# Fitting a nanobody to a bacterial VOC domain

The surface this nanobody covers is a patch of beta strands and neighbouring loops, where charged and polar side chains mix with hydrophobic ones. It belongs to a bacterial VOC domain-containing protein, and the sequence shown may be just one domain of it. Every structure and binding outcome here is a computed prediction, and nothing has been measured in an assay.

Target sequence: MSLKFSPGKNIAIKVPNHEFEQTVAFYADILGLTRLSLQDVDAVDSVAFEFGDKNLWIDAVDNLSQAEVWLEIATNSIEEAANYLEQKGVSRRDKIEPLPSGLKGFWISSPTNIIHLIHEEPVSR

Starting nanobody: QVQLVESGGGSVQAGGSLRLSCAASGNTSIIWVMGWFRQAPGKEREGVAALIVADGTTYYADSVKGRFTVSLDNAKNTVYLQMNSLKPEDTALYYCAAAYFVHPKLWYVAKNYDYWGQGTQVTVSA

Structure prediction before any mutation:
Amino acid sequence: MSLKFSPGKNIAIKVPNHEFEQTVAFYADILGLTRLSLQDVDAVDSVAFEFGDKNLWIDAVDNLSQAEVWLEIATNSIEEAANYLEQKGVSRRDKIEPLPSGLKGFWISSPTNIIHLIHEEPVSR
Amino acid sequence: QVQLVESGGGSVQAGGSLRLSCAASGNTSIIWVMGWFRQAPGKEREGVAALIVADGTTYYADSVKGRFTVSLDNAKNTVYLQMNSLKPEDTALYYCAAAYFVHPKLWYVAKNYDYWGQGTQVTVSA
């Protein structure tokens, strides 16, 4: 099976704490996107919106000086993806955020330092 | 390819119990989450419960907490939904679903699940 990549389901906008409420208001009140209810008592740090076939997250992050966008990429083989990206000189960012328990994946930086989660799932082709 | 087959639905009086089963077959080794959804006539499909395969973590809709329990038998690749203290409001078509990844805080969002069963009817009479 040849190595493949496809877009994942989540896009995150990480924002400084002081920009969180105004950013949420922009998407919820000005743009009118549908807010998703989060299953967590600590939802004050995150909000999710419907965004076509994606989930759009707004996450407040300590010690961030400006907003960042984090993306998600699925691959059909996590081991082959890791080897391939290493061969191409792509930087790993594995300590930037914990992964959910049991998820096969890792974090990378693009050449412009955009964070991407790479995770394993079957990719149709 | 993953196939999901539900069973265990039926009719019961309020206060009764039912146990739903969902057998998974095919390429199940990388399924990260399995869940139960339900859809009542005229309503949108809603998340009921979910279980993370790797560590057994469970999630429940507020309307079923304390009454429903989701569990997994890894040897049989089968997830169960034990439904106790059933109410007429629980009447719905119940679906099993599976995904290779769903963000845990959005476990209830149906569009994020990759595979679905055909559903099993649960009817709770007053």
């Amino acid at each position: 099976m040849s190595l493949k990549f496809s877009p994942g389901k989540n896009i995150a906008i990480k924002v400084p704490n002081h920009e969180f409420e105004q950013t949420v208001a922009f998407y919820a009140d000005i743009l009118g996107l549908t807010r998703l209810s989060l299953q967590d008592v600590d939802a004050v740090d995150s909000v999710a919106f419907e965004f076509g076939d994606k989930n759009l997250w707004i996450d407040a992050v300590d010690n961030l000086s400006q907003a960042e966008v984090w993306l998600e990429i699925a691959t059909n083989s996590i081991e082959e993806a890791a080897n391939y990206l290493e061969q191409k000189g792509v930087s790993r960012r594995d300590k930037i955020e914990p992964l959910p328990s049991g998820l096969k994946g890792f974090w990378i930086s693009s050449p412009t330092n955009i964070i991407h989660l790479i995770h394993e799932e079957p990719v149709s082709r | 390819q993953v196939q999901l087959v539900e069973s265990g639905g039926g009719s019961v009086q309020a206060g009764g119990s039912l146990r739903l089963s969902c057998a998974a077959s095919g390429n199940t080794s990388i399924i990260w989450v399995m869940g139960w959804f339900r859809q009542a006539p005229g309503k949108e499909r809603e998340g009921v419960a979910a279980l993370i395969v790797a560590d057994g973590t469970t999630y429940y809709a507020d309307s079923v907490k304390g009454r429903f329990t989701v569990s997994l038998d890894n040897a049989k690749n089968t997830v169960y939904l034990q439904m106790n203290s059933l109410k007429p409001e629980d009447t719905a078509l119940y679906y099993c679903a599976a995904a290779y990844f769903v963000h845990p805080k959005l476990w209830y969002v149906a569009k994020n699940y990759d595979y679905w069963g055909q559903g099993t009817q649960v009817t709770v009479s007053a």

Residues are numbered sequentially along each chain, not by an antibody scheme. CDR1, CDR2 and CDR3 are the nanobody's three binding loops. A script chooses the mutations, and each mutant is built on and compared with the best design so far. At first that is the starting nanobody, which cannot be placed on the target with confidence.

## 1. W32->N

Q: What happens when W32->N replaces a bulky CDR1 ring with a small amide?

A: Predicted binding is essentially unchanged, so the starting design stays. Neither version has a reliable position on the target, leaving no contacts to compare.

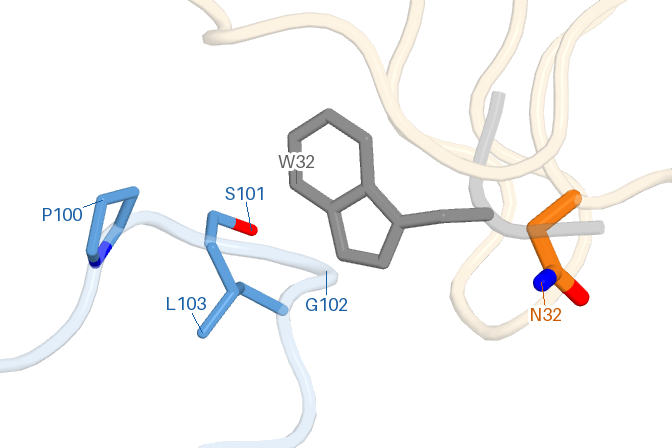
W32->N near target P100, S101, G102 and L103, with the old side chain gray, the new one orange and target residues blue. Throughout, dashed lines are the polar contacts of just the one model drawn; the text goes by what most predictions agree on, which may be fewer bonds.

## 2. L106->I/Y108->F/N112->S

Q: How does CDR3 take three conservative swaps, L106->I/Y108->F/N112->S?

A: Computed binding goes down, and the mutant is dropped. The swaps move a branch point, remove a hydroxyl and shorten a polar side chain, but the docking is too uncertain to show which matters.

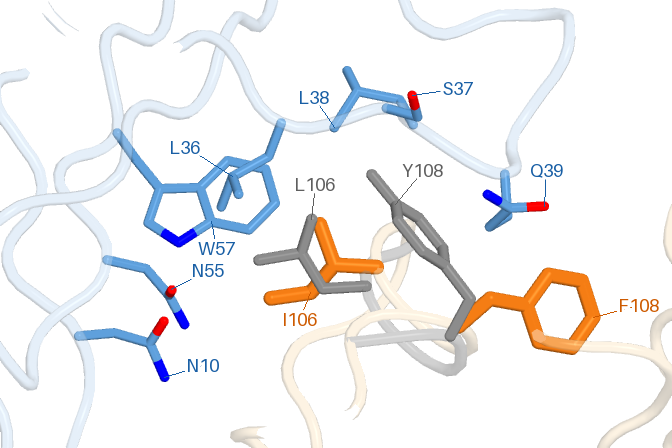
L106->I/Y108->F with target L36, S37, L38, Q39 and W57.

## 3. F101->L/Y108->F

Q: What about F101->L/Y108->F, which takes a ring and a hydroxyl out of CDR3?

A: The pair reduces predicted binding and is not kept. With no dependable model of the complex, neither mutation can be tied to a lost contact.

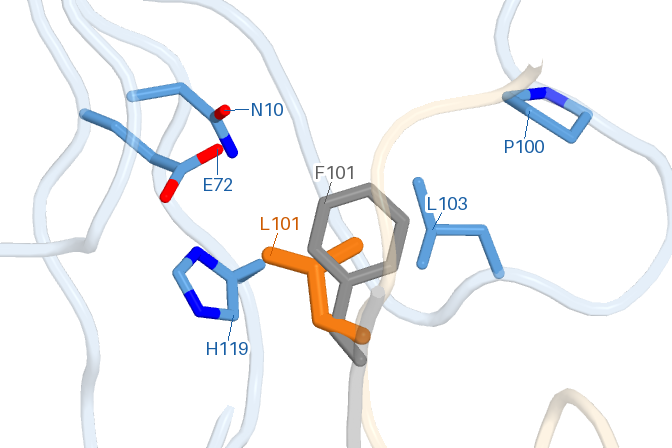
F101->L with target N10, E72, P100, L103 and H119.

## 4. Y108->L

Q: Does Y108->L, an aromatic-to-aliphatic swap in CDR3, make a difference?

A: Computed binding stays about level. The leucine rests against target S37, whereas the tyrosine could not be placed reliably, but this is not enough to displace the starting design.

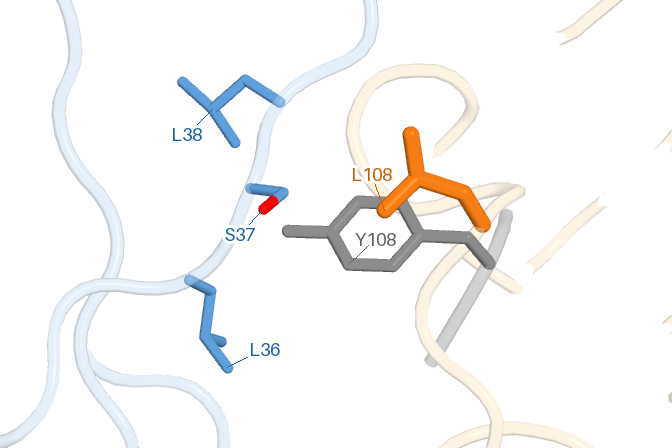
Y108->L beside target L36, S37 and L38.

## 5. D55->N/L106->T/D114->E

Q: What comes of D55->N/L106->T/D114->E, spanning CDR2 and CDR3?

A: Predicted binding is reduced, so all three are set aside. The binder loses a charge at 55, becomes more polar at 106 and gets a longer acid at 114. No trustworthy contacts separate these effects.

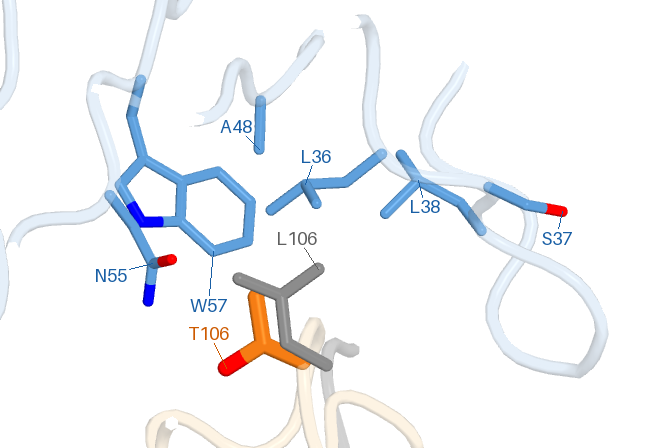
L106->T among target L36, L38, A48, N55 and W57.

## 6. H103->V/D114->R

Q: How does H103->V/D114->R fare, adding a hydrophobic residue and reversing a charge in CDR3?

A: It lowers computed binding and is discarded. The nanobody's placement is unsettled before and after, so the cause remains open.

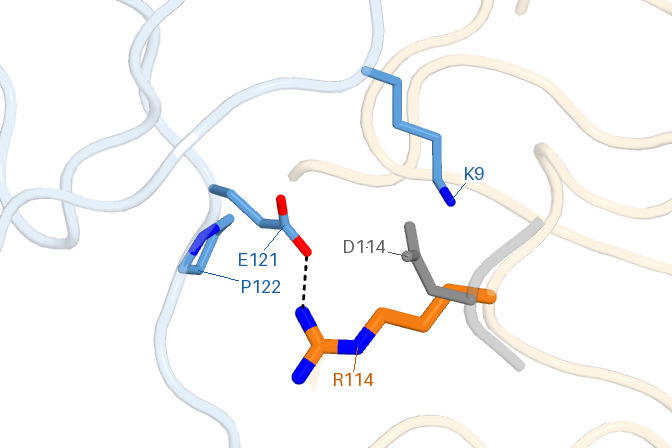
D114->R with target K9, E121 and P122.

## 7. F101->L

Q: What does F101->L do on its own?

A: Predicted binding falls, and phenylalanine stays. This mutation could therefore account for the loss in mutant 3. Leucine may be a poor substitute for the flat ring, though there is no firm structure to confirm it.

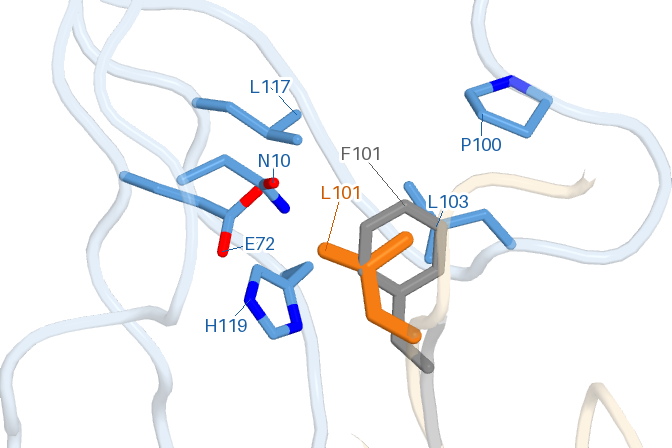
F101->L amid target E72, P100, L103, L117 and H119.

## 8. Y100->I

Q: Next door in CDR3, what is the effect of Y100->I?

A: Computed binding drops, so tyrosine is retained. Isoleucine lacks both the ring and the hydroxyl, but neither version docks convincingly enough to show whether either is missed.

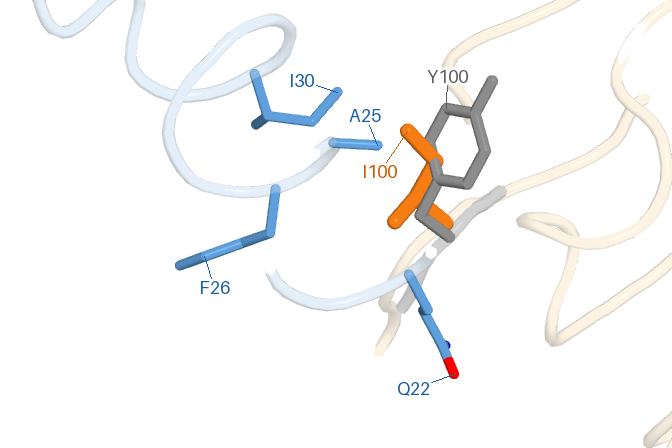
Y100->I, with the old binder laid onto the new pose, near target Q22, A25, F26 and I30.

## 9. K111->I

Q: What if K111->I trades a positive CDR3 side chain for a hydrophobic one?

A: Predicted binding is reduced, and the starting design remains the best so far. Losing the charge or reach of lysine is a possible cause, with no reliable contacts to test it against.

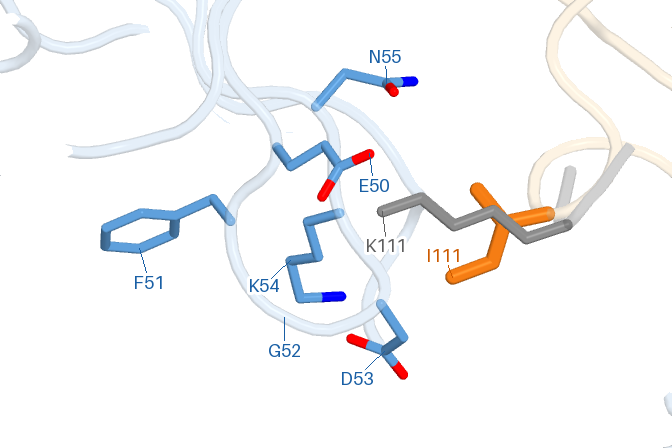
K111->I alongside the target stretch from E50 to N55.

## 10. D55->N/V109->N/K111->R

Q: How does the nanobody respond to two new amides and an arginine, D55->N/V109->N/K111->R?

A: Predicted binding is improved, and this becomes the best design so far, now with a defined position on the target. In CDR2, binder N55 hydrogen bonds to target S101. In CDR3, N109 only grazes target L36, while R111 lies against target E50 and hydrogen bonds to target N55 and the backbone of target G52 and K54.

Arginine can donate hydrogen bonds at several points around its flat tip, which plausibly suits this polar turn. Still, the three mutations arrive together, so none can take the credit alone.

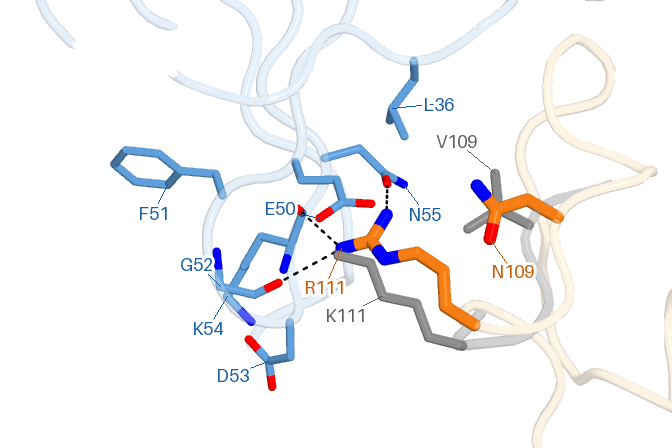
V109->N/K111->R with target L36, E50, G52, K54 and N55.

## 11. W32->Y

Q: Back in CDR1, what does the smaller aromatic of W32->Y do?

A: Computed binding goes up sharply, and Y32 is carried forward. Tryptophan hydrogen bonds to the backbone of target S101 and touches target L103. Tyrosine keeps both contacts and also settles against target S101 and G102.

Since both residues make the hydrogen bond, the gain probably comes from shape. Glycine has no side chain, and a single ring may lie more snugly along the loop's exposed backbone.

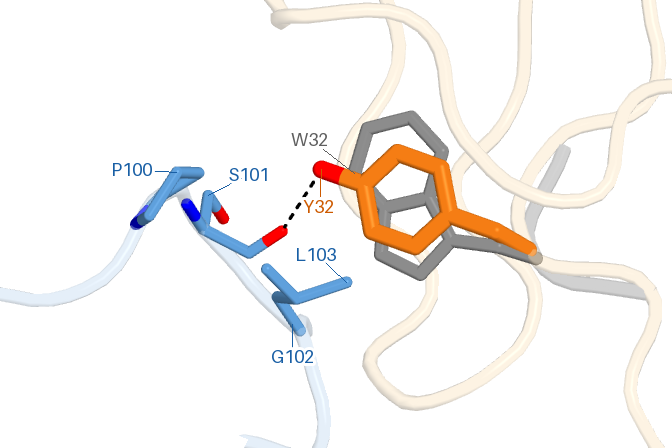
W32->Y against target P100, S101, G102 and L103.

## 12. Y32->H/F101->M

Q: What follows when Y32->H/F101->M changes two aromatic residues at the interface?

A: Predicted binding is about the same, so mutant 11 stays. H32 preserves the bond to the target S101 backbone and the packing against G102 and L103, though not against S101. M101 still meets target P100, L103 and H119 but loses E72. Elsewhere, binder I52 reaches target S101 and binder P104 leaves target P100. Both replacements appear to do most of the old jobs.

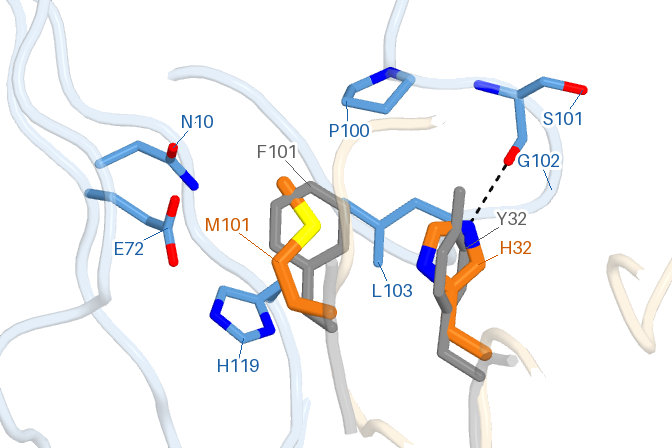
Y32->H/F101->M with target E72, P100, S101, G102, L103 and H119.

## 13. Y100->I/F101->Q/K105->Y

Q: Where does Y100->I/F101->Q/K105->Y, all in CDR3, take the design?

A: Computed binding falls steeply, and the mutant is rejected. Beforehand, binder Y100 covers target E121 and P122, and F101 sits among target E72, P100, L103 and H119. Binder K105 leans on target D42 and W57 and makes a backbone-to-backbone hydrogen bond with target Q39.

Afterwards, the nanobody can no longer be placed reliably. Removing two adjacent rings may take away an anchor, although the change at 105 could also contribute.

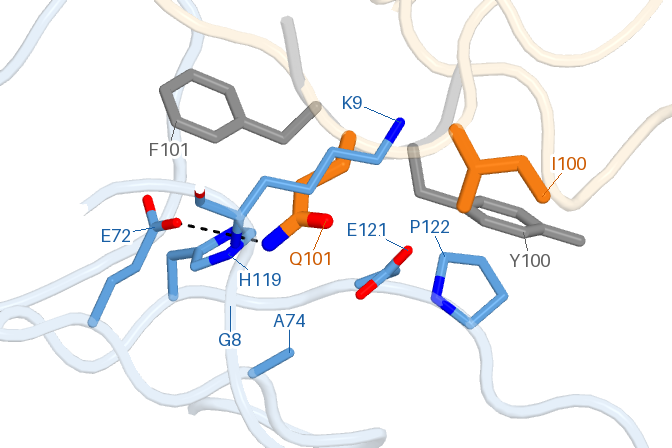
Y100->I/F101->Q with target K9, E72, H119, E121 and P122.

## 14. I30->Y/Y100->H/F101->Y

Q: How about I30->Y/Y100->H/F101->Y, which puts polar rings at three positions?

A: Predicted binding holds roughly steady, leaving mutant 11 in place. Like isoleucine, Y30 contacts target E120, E121 and P122, and it adds packing and a hydrogen bond at target N76, the latter to its backbone. H100 keeps tyrosine's partners. Y101 loses target E72, retains its other packing and bonds through its own backbone to target K9.

Binder T57 also gains a hydrogen bond to target S101, and R111 a salt bridge to target E50. These extras may only repay the cost of pulling polar groups out of water.

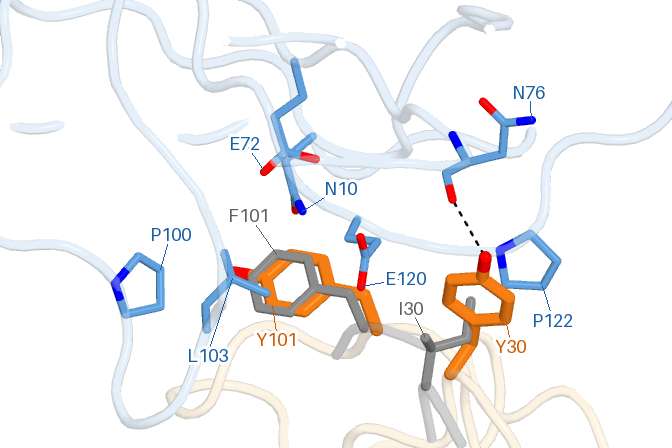
I30->Y/F101->Y with target E72, N76, P100, L103, E120 and P122.

## 15. N112->R

Q: What does N112->R do by placing a long, charged side chain in CDR3?

A: Predicted binding is greatly reduced, and asparagine stays. Binder N112 hydrogen bonds to target N55. Arginine keeps that link and adds one to the target K54 backbone. Its neighbour R111 trades packing on target E50 for a salt bridge, while binder I30 loses target E120 and E121. The local contacts do not explain the drop, but the losses in CDR1 suggest that fitting arginine shifts the nanobody.

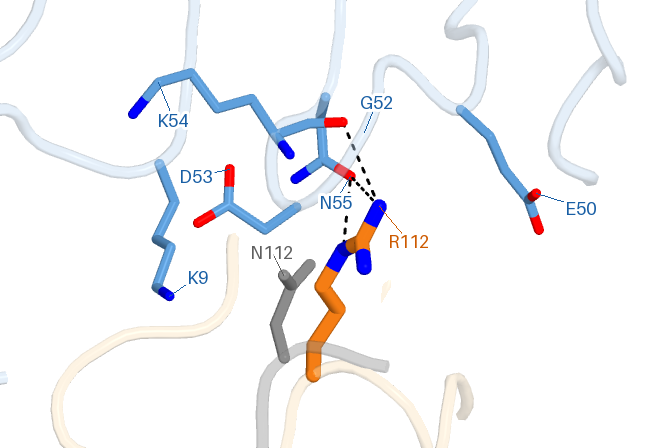
N112->R near target K9, E50, K54 and N55.

## 16. I30->W/Y108->S

Q: What happens when I30->W/Y108->S enlarges a CDR1 residue and shrinks one in CDR3?

A: Computed binding goes up, making this the best design so far. W30 keeps isoleucine's contacts with target E120, E121 and P122 and extends to target N76. Binder Y108 lies along target S37, L38 and Q39 and bonds to the S37 backbone, whereas serine touches only Q39 and hydrogen bonds to it.

Binder N109 now takes over the bond to the target S37 backbone and packs against target L36, and binder H103 reaches target P100. Tryptophan may add useful surface while serine lets CDR3 settle, but neither is tested alone.

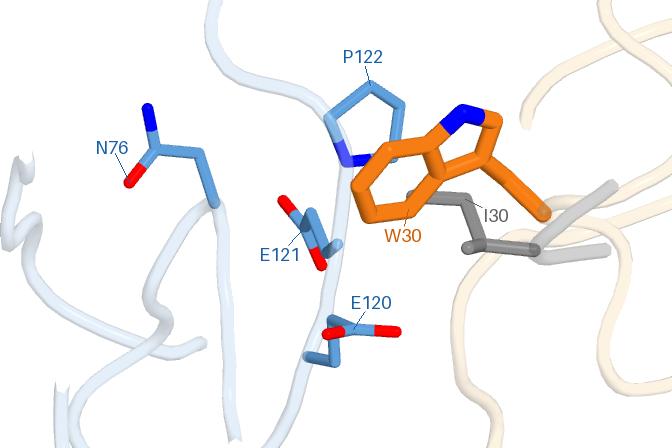
I30->W beside target N76, E120, E121 and P122.

## 17. Y32->F/P104->Y/L106->I

Q: What is the result of Y32->F/P104->Y/L106->I, across CDR1 and CDR3?

A: Predicted binding is reduced, so mutant 16 stands. Lacking a hydroxyl, F32 loses the bond to the target S101 backbone, though it still touches G102 and L103. Binder position 104 moves from target P100 to V41. I106 keeps target L36, N55 and W57 but gives up L38. Any of these changes, or the loss of proline's rigidity, could be responsible.

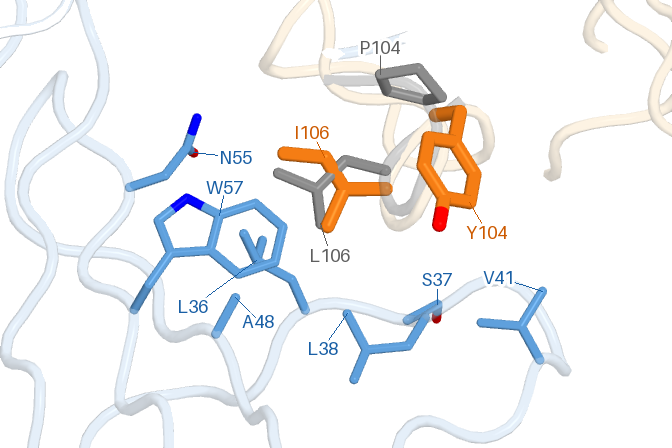
P104->Y/L106->I with target L36, L38, V41, N55 and W57.

## 18. N112->Y

Q: How does an aromatic ring fare in place of the amide, with N112->Y?

A: Computed binding goes down a long way, and the mutation is not kept. Tyrosine maintains the hydrogen bond to target N55 and packs against it too. However, binder H103 loses target P100, and N109 loses both target L36 and the S37 backbone. As with arginine, a larger residue here seems to gain contact locally while disturbing the fit elsewhere.

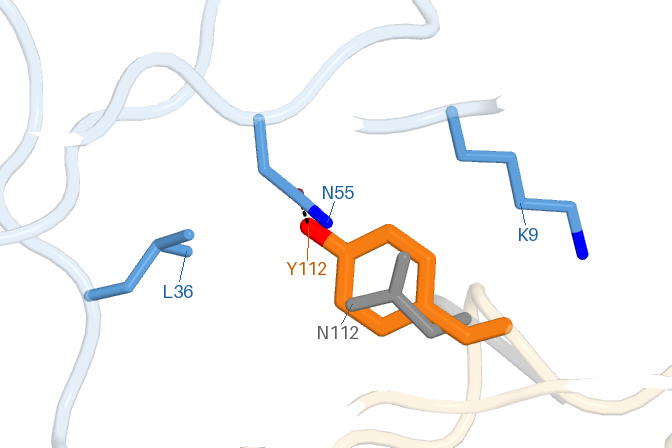
N112->Y with target K9, L36 and N55.

## What this target wants from a binder

The overall best is mutant 16, whose predicted binding is far better than the starting nanobody's and whose interface is modelled with confidence. It carries I30->W/W32->Y/D55->N/Y108->S/V109->N/K111->R.

Final sequence: QVQLVESGGGSVQAGGSLRLSCAASGNTSWIYVMGWFRQAPGKEREGVAALIVANGTTYYADSVKGRFTVSLDNAKNTVYLQMNSLKPEDTALYYCAAAYFVHPKLWSNARNYDYWGQGTQVTVSA

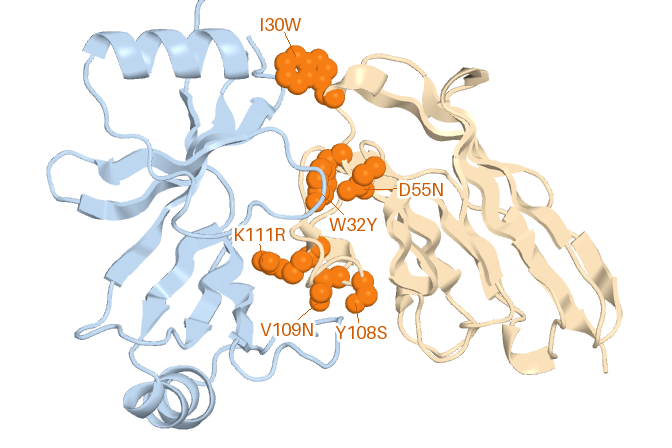
The whole final complex, with the target pale blue, the binder pale orange and side chains that differ from the start as orange spheres.

Against the target loop from P100 to L103, the predictions favor a single ring that can donate a hydrogen bond at binder position 32. Tyrosine there is the only gain traced to one mutation. Binder N55 adds a hydrogen bond to the same loop, and F101 packs between it and target H119. Around target E121 and P122, the favored design uses the broad rings of binder W30 and Y100.

Along target L36 to Q39, it pairs hydrophobic binder L106, which also reaches target W57, with small polar S108 and N109 and a backbone bond from K105. At target E50 to N55, it offers the many hydrogen bond donors of binder R111 and the compact amide of N112. Support for positions 30, 55, 106, 108 and 109, and for arginine at 111, comes from combined mutations and is less certain.

The predictions argue most clearly against bulky residues at binder position 112. They also disfavor isoleucine at 100 or 111 and leucine at 101, at least in the starting nanobody. Above all, they favor side chains that preserve the fit of the whole interface, since a new contact in one place can cost several elsewhere.